Scientist: The target is a MoaD/ThiS family protein from Lactobacillaceae: MVTVQLRGIAEGRLGVNHIAYDLRLGSKVKDMIKKVVSLDEDLKHNIFNTTLNEPRKLCRVLVNGELAQFNQTLKTTDSVALVGVVTCDG

The starting antibody Fv, numbered sequentially along each chain, is: VH: EVQLVESGGGLVQPGGSLRLSCAASGFTSNYYYIHWVRQAPGKGLEWVAVILMHKGNTAYADSVKGRFTISADTSKNTAYLQMNSLRAEDTAVYYCAREDLYTLNGLDYWGQGTLVTVSS VL: DIQMTQSPSSLSASVGDRVTITCRASQDISYFLAWYQQKPGKAPKLLIYSADTLQSGVPSRFSGSGSGTDFTLTISSLQPEDFATYYCQQYFDSPWTFGQGTKVEIK

Folding the sequences together gives this model.
């Protein structure tokens, strides 16, 4: 398990500032984003491109304080934050 | 000791309406989902709807969109399923079940279910 | 929607047997799979979440494995109280679909 910090629209929609993510070997940033947005339909539409089955390019994730690539592999020791960026309103 | 108790099931004619309740107790916070899951006689489980108790966010199965409405009263720790335009295929035992928002550990608590019969 | 297909639909087994039930998702659901046990006239009970994690109070003879699209529930030595119907459920994306169930019967 890794703790995912929630900021911005994700925090606002879900009403919590963190969740646990079941991190497994080979888990990528985009897989984490897909799970988090599945928790709320408006969040999904704001952060995720459901047609292409991938995060929107303006979606921001920080791994250890730095902007992460969507194909970047996560480790159990990583500090992860889903920040979100200026996109559509929820 | 989380407990979920469903109520409001009964016999109703096609096209009728019914409201189910899911009363939760044993919680100290509202940070969880309540799901409704139904099971037609002799059949498997079918997910119906969900509400995030403290925020009111909802989602529905396509089979019930436009006919069913899930809501919550956080002061009573109770979720409701308003079922309108009922059809024979809605006949089922309706369970409510909890999913914790923080841990996302599946449906860890279930009520005992309430029977809804829609006469054909 | 993500379709969940269980196999077999039913099986007969004796006490002490090793029982294996499979569940296949129509698309990648990562590890977000739960297994439930249901006895006649009772509500389902969570056995396993996150594909392989036992719920508190579940006997260690139950185990889960898999990721992505292919998942397995195993009962290492079947006990009399394990005769029930078993369901998988994905909770990766809405709608949170169940498999059709696997009935485990006494031989």
């Amino acid at each position: 398990m890794v703790t995912v910090q929630l900021r911005g629209i994700a925090e606002g929609r879900l009403g919590v500032n963190h969740i646990a993510y079941d991190l497994r070997l080979g888990s990528k940033v985009k897989d984490m984003i897909k799970k988090v947005v599945s928790l709320d339909e408006d969040l999904k539409h704001n952060i995720f491109n459901t047609t292409l089955n991938e995060p929107r390019k303006l979606c921001r994730v920080l791994v250890n304080g730095e902007l992460a690539q969507f194909n970047q592999t996560l480790k159990t020791t990583d500090s992860v934050a889903l920040v979100g960026v200026v996109t559509c309103d929820g | 000791e989380v407990q979920l108790v469903e109520s409001g099931g009964g016999l109703v004619q096609p096209g009728g309406s019914l409201r189910l309740s899911c009363a939760a107790s044993g919680f100290t916070s509202n940070y969880y989902y309540i799901h409704w899951v139904r099971q037609a006689p002799g059949k498997g489980l079918e997910w119906v709807a969900v509400i995030l108790m403290h925020k009111g966010n909802t989602a529905y199965a396509d089979s019930v969109k436009g006919r069913f409405t899930i809501s919550a009263d956080t002061s009573k720790n109770t979720a409701y399923l308003q079922m309108n335009s009922l059809r024979a295929e809605d006949t089922a035992v309706y369970y409510c079940a909890r999913e914790d928002l923080y841990t996302l550990n599946g449906l860890d608590y279930w009520g005992q279910g309430t029977l809804v019969t829609v006469s054909s | 929607d993500i379709q969940m297909t269980q196999s077999p639909s039913s099986l007969s087994a004796s006490v002490g047997d090793r029982v294996t039930i499979t569940c296949r998702a129509s698309q990648d659901i990562s590890y977000f799979l739960a297994w439930y046990q249901q006895k006649p006239g009772k509500a389902p009970k969570l056995l396993i979440y996150s594909a392989d994690t036992l719920q508190s109070g579940v006997p260690s003879r139950f185990s889960g494995s898999g990721s992505g699209t292919d998942f397995t529930l195993t009962i290492s030595s079947l006990q009399p109280e394990d005769f029930a119907t078993y369901y998988c459920q994905q909770y990766f994306d809405s709608p949170w679909t169940f498999g059709q169930g696997t009935k485990v019967e006494i031989k």

All structures and binding outcomes here are computed predictions, not measurements.

What happens with heavy-chain Y31H + light-chain F32N?

Colleague: Predicted affinity is far lower. Heavy-chain Tyr31 rests against target Val16, and light-chain Phe32 against target Tyr21 and Lys35, but the variant has no reliable binding pose. Losing the phenyl ring may matter, though either swap could be responsible.

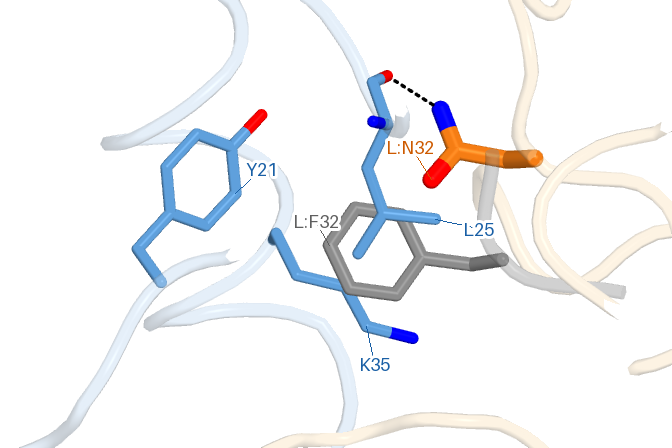
Light-chain F32N near target Tyr21, Leu25 and Lys35, with the old side chain gray, the new one orange and target residues blue. Throughout, dashed lines are the polar contacts of just the one model drawn; the text counts only contacts that most of the models share.

Scientist: And light-chain S30D + S94T?

Colleague: It underperforms badly in silico. Ser30 has no consistent target contact and Ser94 only grazes target Glu41. The variant's placement is uncertain, and those sparse contacts don't explain the drop.

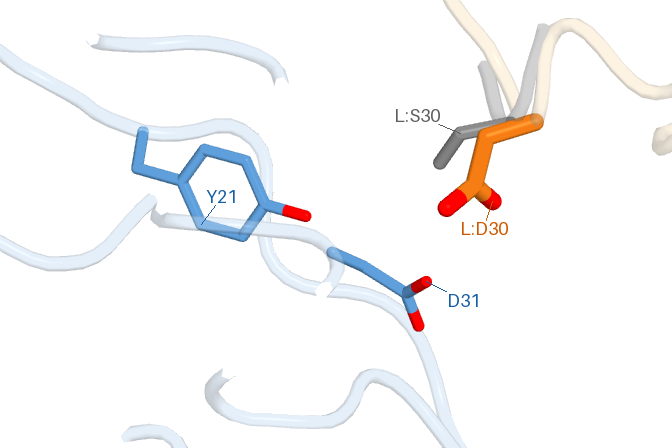
Light-chain S30D, overlaid on the earlier pose, near target Tyr21 and Asp31.

Scientist: What about heavy-chain L104I + light-chain S30D?

Colleague: Again, predicted affinity falls steeply, with no dependable pose. Heavy-chain Leu104 normally lies against target Leu39, and isoleucine keeps that hydrophobic character. Suspicion falls on the added charge of S30D, shared with the previous variant.

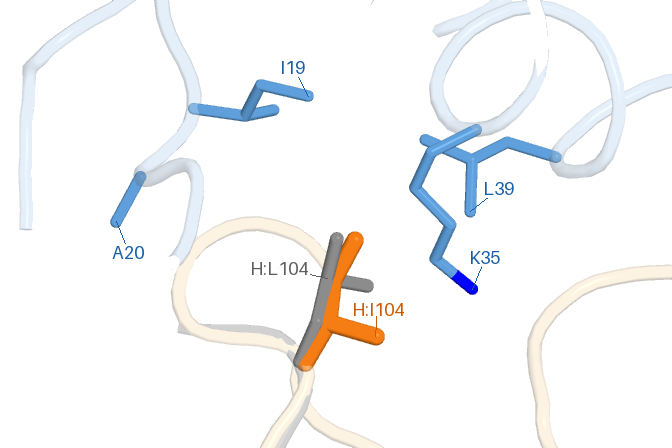
Heavy-chain L104I, overlaid on the earlier pose, near target Lys35 and Leu39.

Scientist: Suppose we combine heavy-chain Y31H + L104I?

Colleague: That outperforms the start in silico and becomes the running best. His31 keeps the contact with target Val16, while Ile104 touches target Lys35 as well as Leu39, perhaps because its branching fits better. Neither earns sole credit, but their earlier partners, light-chain F32N and S30D, now look the likelier liabilities.

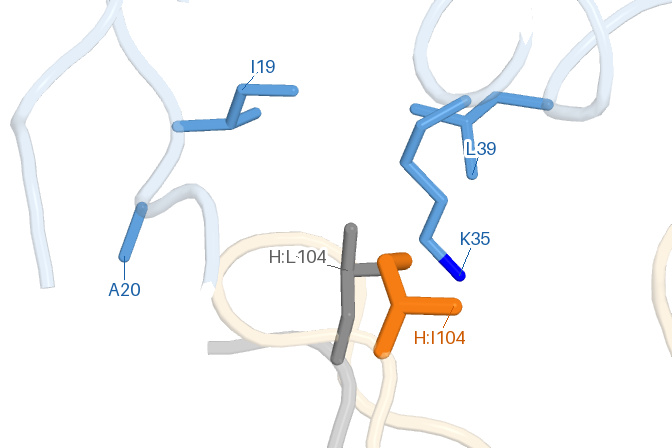
Heavy-chain L104I near target Ile19, Ala20, Lys35 and Leu39.

Scientist: From there, heavy-chain Y102F + light-chain D93S?

Colleague: Predicted affinity is much lower, and the pose is unresolved. Heavy-chain Tyr102 lies along target Val16 and His18 and makes a backbone-to-backbone hydrogen bond with Ala20, all of which phenylalanine could in principle keep. Serine cannot replace light-chain Asp93's salt bridge to target Lys44, a plausible cost.

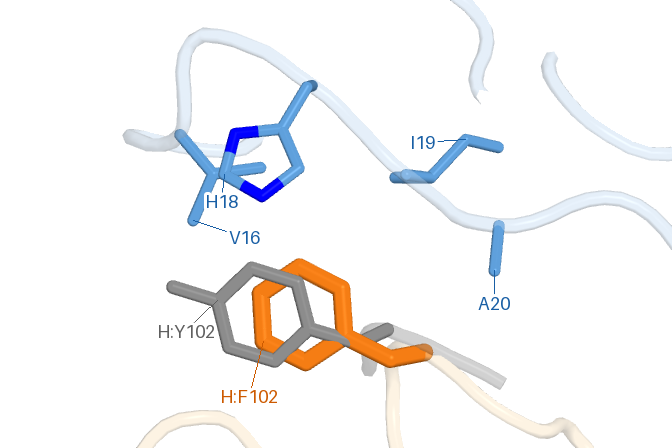
Heavy-chain Y102F near target Val16, His18 and Ala20.

Scientist: How does heavy-chain N57Q + L101M fare?

Colleague: It underperforms the running best by a wide margin in silico, with no trustworthy pose. Asn57 hydrogen-bonds to target Asp40 and the Arg13 backbone, and Leu101 contacts target Val16. Glutamine may overreach, or flexible methionine may fit less snugly.

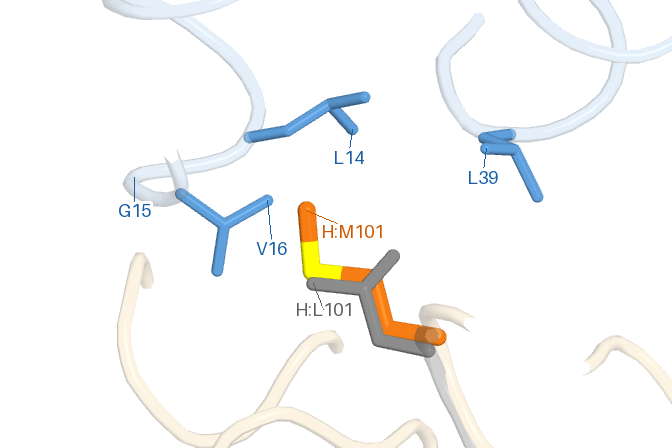
Heavy-chain L101M, overlaid on the earlier pose, near target Leu14, Val16 and Leu39.

Scientist: And heavy-chain I104Y + light-chain D93E?

Colleague: Predicted affinity drops sharply, and the binding geometry is unclear. Tyrosine may crowd the space heavy-chain Ile104 fills beside target Lys35 and Leu39. Glutamate keeps light-chain Asp93's charge, but its length could misalign the bridge to target Lys44.

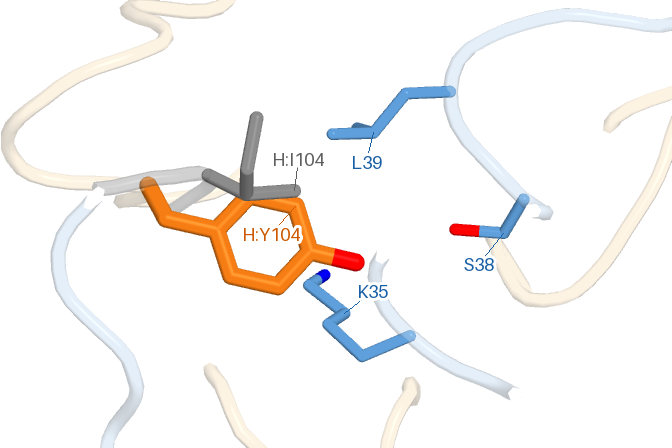
Heavy-chain I104Y, overlaid on the earlier pose, near target Lys35, Ser38 and Leu39.

Scientist: Next, heavy-chain N57R + light-chain T53Y?

Colleague: This underperforms heavily in silico and cannot be placed reliably. Both swaps put bulk where small polar residues form hydrogen bonds: heavy-chain Asn57 with target Arg13 and Asp40, and light-chain Thr53 with target Arg24. Any attraction between the new arginine and Asp40 apparently cannot compensate.

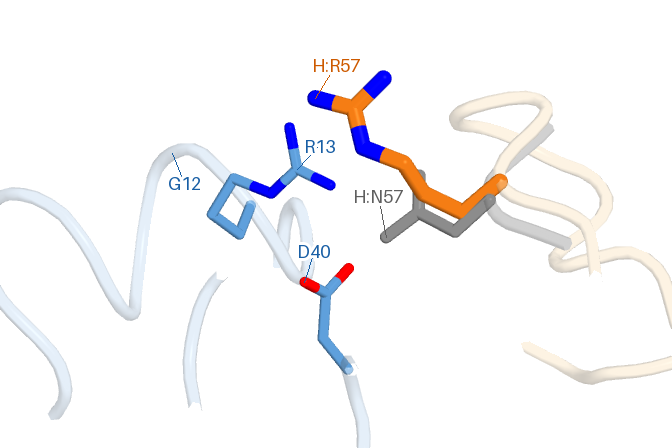
Heavy-chain N57R near target Gly12, Arg13 and Asp40.

Scientist: What of heavy-chain N57V + light-chain F32D?

Colleague: Far lower predicted affinity, again without a credible pose. Valine cannot make heavy-chain Asn57's side-chain hydrogen bonds, and aspartate removes the light-chain ring lying against target Lys35. That ring's surface may matter more than a complementary charge, though the effects aren't separable.

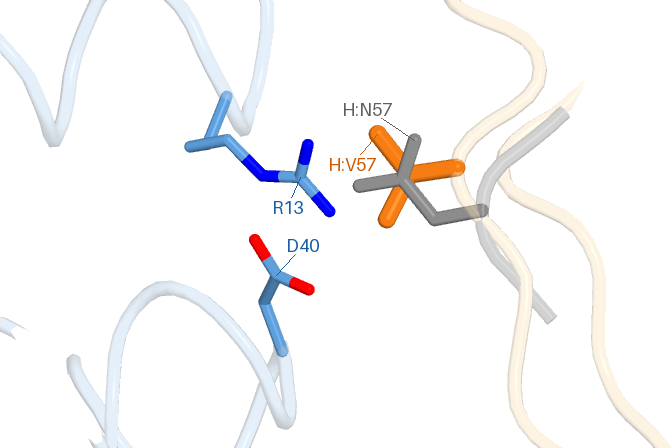
Heavy-chain N57V near target Arg13 and Asp40.

Scientist: Then heavy-chain Y33W + light-chain D93T?

Colleague: In silico it underperforms severely, leaving the pose in doubt. Heavy-chain Tyr33 touches target Leu39 and hydrogen-bonds to its backbone, and tryptophan is larger and lacks the hydroxyl. Light-chain Thr93 also forfeits the salt bridge to target Lys44.

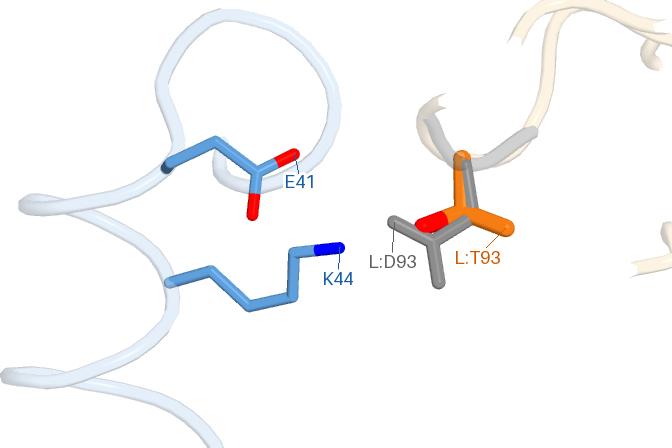
Light-chain D93T, overlaid on the earlier pose, near target Glu41 and Lys44.

Scientist: What does heavy-chain E99T + light-chain S94T do?

Colleague: Predicted affinity is higher, making this the running best. Light-chain Ser94 only skims target Glu41 and Lys44, whereas Thr94 hydrogen-bonds to both and contacts Leu39, plausibly through its extra methyl. Heavy-chain Glu99 has no stable contact, and Thr99 just brushes target Leu39, though shedding a charge might also help.

Elsewhere on the heavy chain, His35 gains contact with target Leu39, Asn57 settles against target Arg13, and Thr103's backbone bonds to target Lys35. Tyr33 loses its hydrogen bond, and His54 and Ile104 lose contact with target Gly15 and Leu39, respectively.

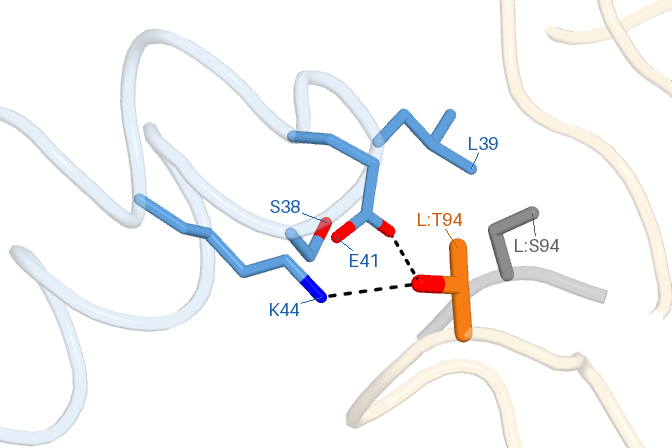
Light-chain S94T near target Leu39, Glu41 and Lys44.

Scientist: On that background, heavy-chain N30S + light-chain S30D?

Colleague: It underperforms in silico. Heavy-chain position 30 has no lasting target contact either way. Light-chain Ser30 lightly touches target Asp31, so aspartate there brings two negative charges together. Repulsion would fit all the variants carrying S30D.

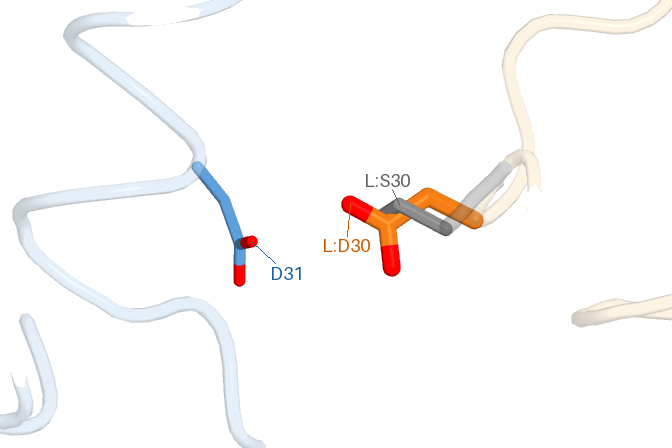
Light-chain S30D near target Asp31.

Scientist: How about heavy-chain K55P + T99V?

Colleague: Predicted affinity is much lower. Lys55 hydrogen-bonds to the target Gly12 backbone and lies against Gly15, while proline, which cannot donate a hydrogen bond, only grazes Arg13 through Gly15. Heavy-chain His54 also loses its bond to the target Leu14 backbone, suggesting a disturbed loop. Val99 loses the faint touch on target Leu39, and a new bond from light-chain Tyr31 to target Ser27 doesn't make up the deficit.

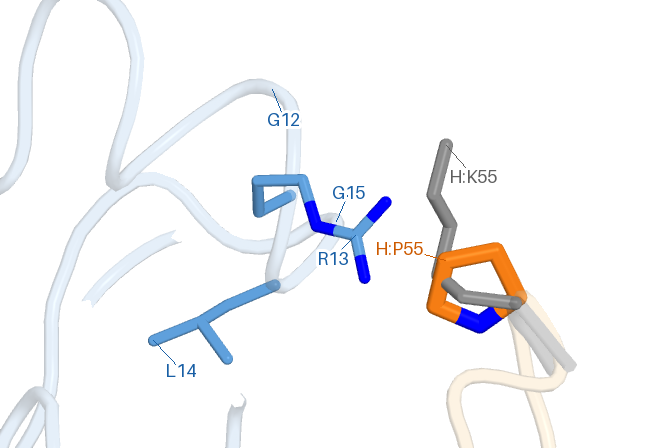
Heavy-chain K55P near target Gly12, Arg13, Leu14 and Gly15.

Scientist: And heavy-chain Y33I + light-chain F92Y?

Colleague: The pair underperforms in silico. Heavy-chain Ile33 still meets target Leu39, light-chain Tyr92 still meets target Lys34, and light-chain Phe32 picks up target Asp31. However, heavy-chain His35 and Asn57 stop nestling against target Leu39 and Arg13, respectively. The ring at heavy-chain 33 may support those neighbors.

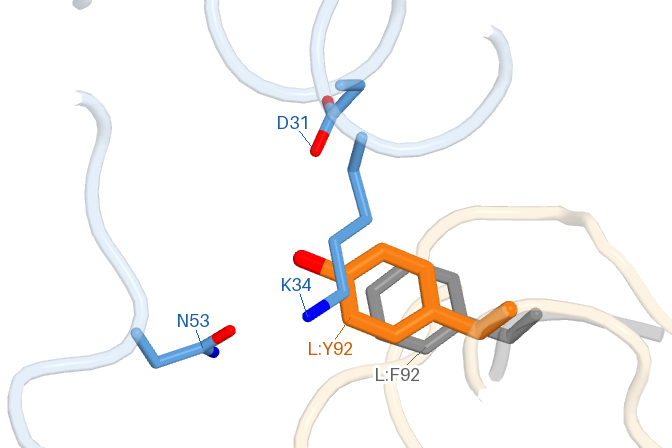
Light-chain F92Y near target Asp31, Lys34 and Asn53.

Scientist: What about light-chain S50R + F92W?

Colleague: Predicted affinity is essentially unchanged, so the running best stays. Like Ser50, Arg50 hydrogen-bonds to target Asp22 and Arg24, and it adds a salt bridge to Asp22. Trp92 keeps Phe92's contact with target Lys34 and bonds to target Asn53. Heavy-chain Asn105 and light-chain Tyr31 gain bonds to target Asp22 and Ser27, respectively. But light-chain Tyr31 and Thr53 lose theirs to target Asp22 and Arg24, so gains and losses may cancel.

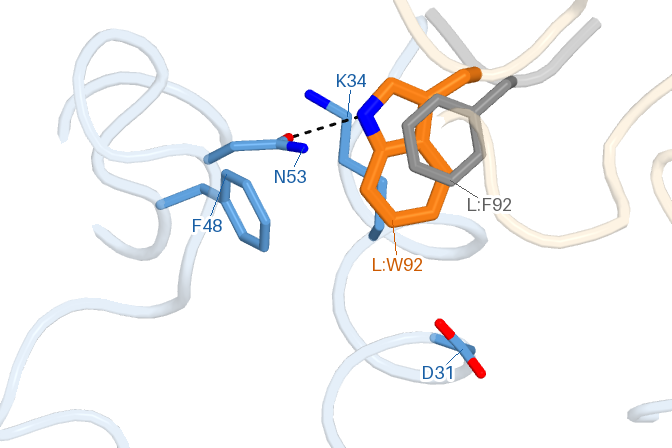
Light-chain F92W near target Asp31, Lys34 and Asn53.

Scientist: And heavy-chain Y33P + N105S?

Colleague: It underperforms greatly in silico. Shorter Ser105 loses Asn105's hydrogen bond to target Lys35. Pro33 still touches target Leu39, but heavy-chain His35 and Asn57 lose the same contacts as with Y33I, again suggesting a supporting role for tyrosine.

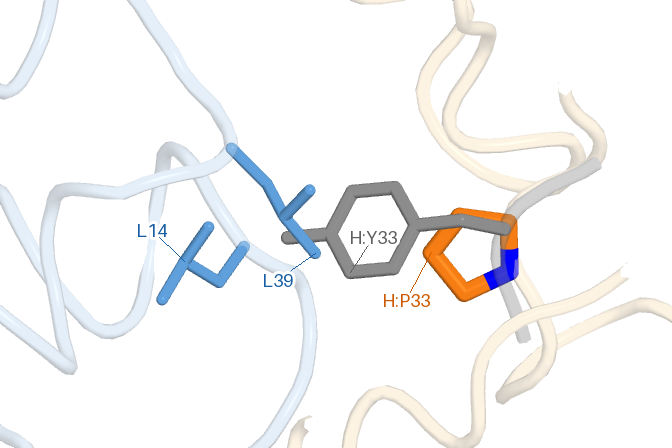
Heavy-chain Y33P near target Leu14 and Leu39.

Scientist: Which design is best overall?

Colleague: The one with heavy-chain Y31H + E99T + L104I and light-chain S94T. Its predicted affinity is far higher than the start's, and its interface is modelled confidently: VH: EVQLVESGGGLVQPGGSLRLSCAASGFTSNHYYIHWVRQAPGKGLEWVAVILMHKGNTAYADSVKGRFTISADTSKNTAYLQMNSLRAEDTAVYYCARTDLYTINGLDYWGQGTLVTVSS VL: DIQMTQSPSSLSASVGDRVTITCRASQDISYFLAWYQQKPGKAPKLLIYSADTLQSGVPSRFSGSGSGTDFTLTISSLQPEDFATYYCQQYFDTPWTFGQGTKVEIK

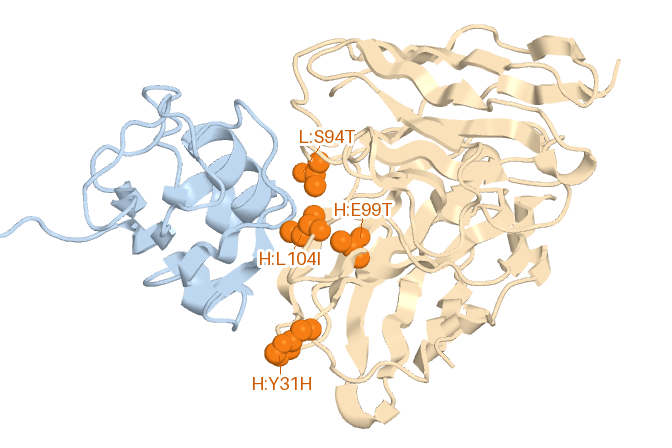
The final complex, target pale blue and binder pale orange, with side chains that differ from the start as orange spheres.

Scientist: So what does this target want from a binder?

Colleague: The predictions favor snug nonpolar contacts bordered by well-placed polar groups, though paired swaps leave individual contributions uncertain. Target Val16 takes heavy-chain His31, Leu101 and Tyr102. Target Leu39 takes rings from heavy-chain Tyr33 and His35 and light-chain Trp96, plus light-chain Thr94, whose small polar side chain also reaches target Glu41 and Lys44. Target Lys35 suits branched heavy-chain Ile104, aromatic light-chain Phe32 and the amide of heavy-chain Asn105.

They also favor hydrogen bonds from heavy-chain His54, Lys55 and Asn57 to the target backbone from Gly12 to Leu14, and a small neutral threonine at heavy-chain 99. On the light chain, Asp52 pairs with target Arg24, and Asp93 with target Lys34 and Lys44, beside an aromatic residue at 92.

They disfavor negative charge at light-chain 30, proline at heavy-chain 33 or 55, and tyrosine at heavy-chain 104. Every variant replacing heavy-chain Tyr33 or Asn57, or light-chain Phe32 or Asp93, has lower predicted affinity, so those are best kept.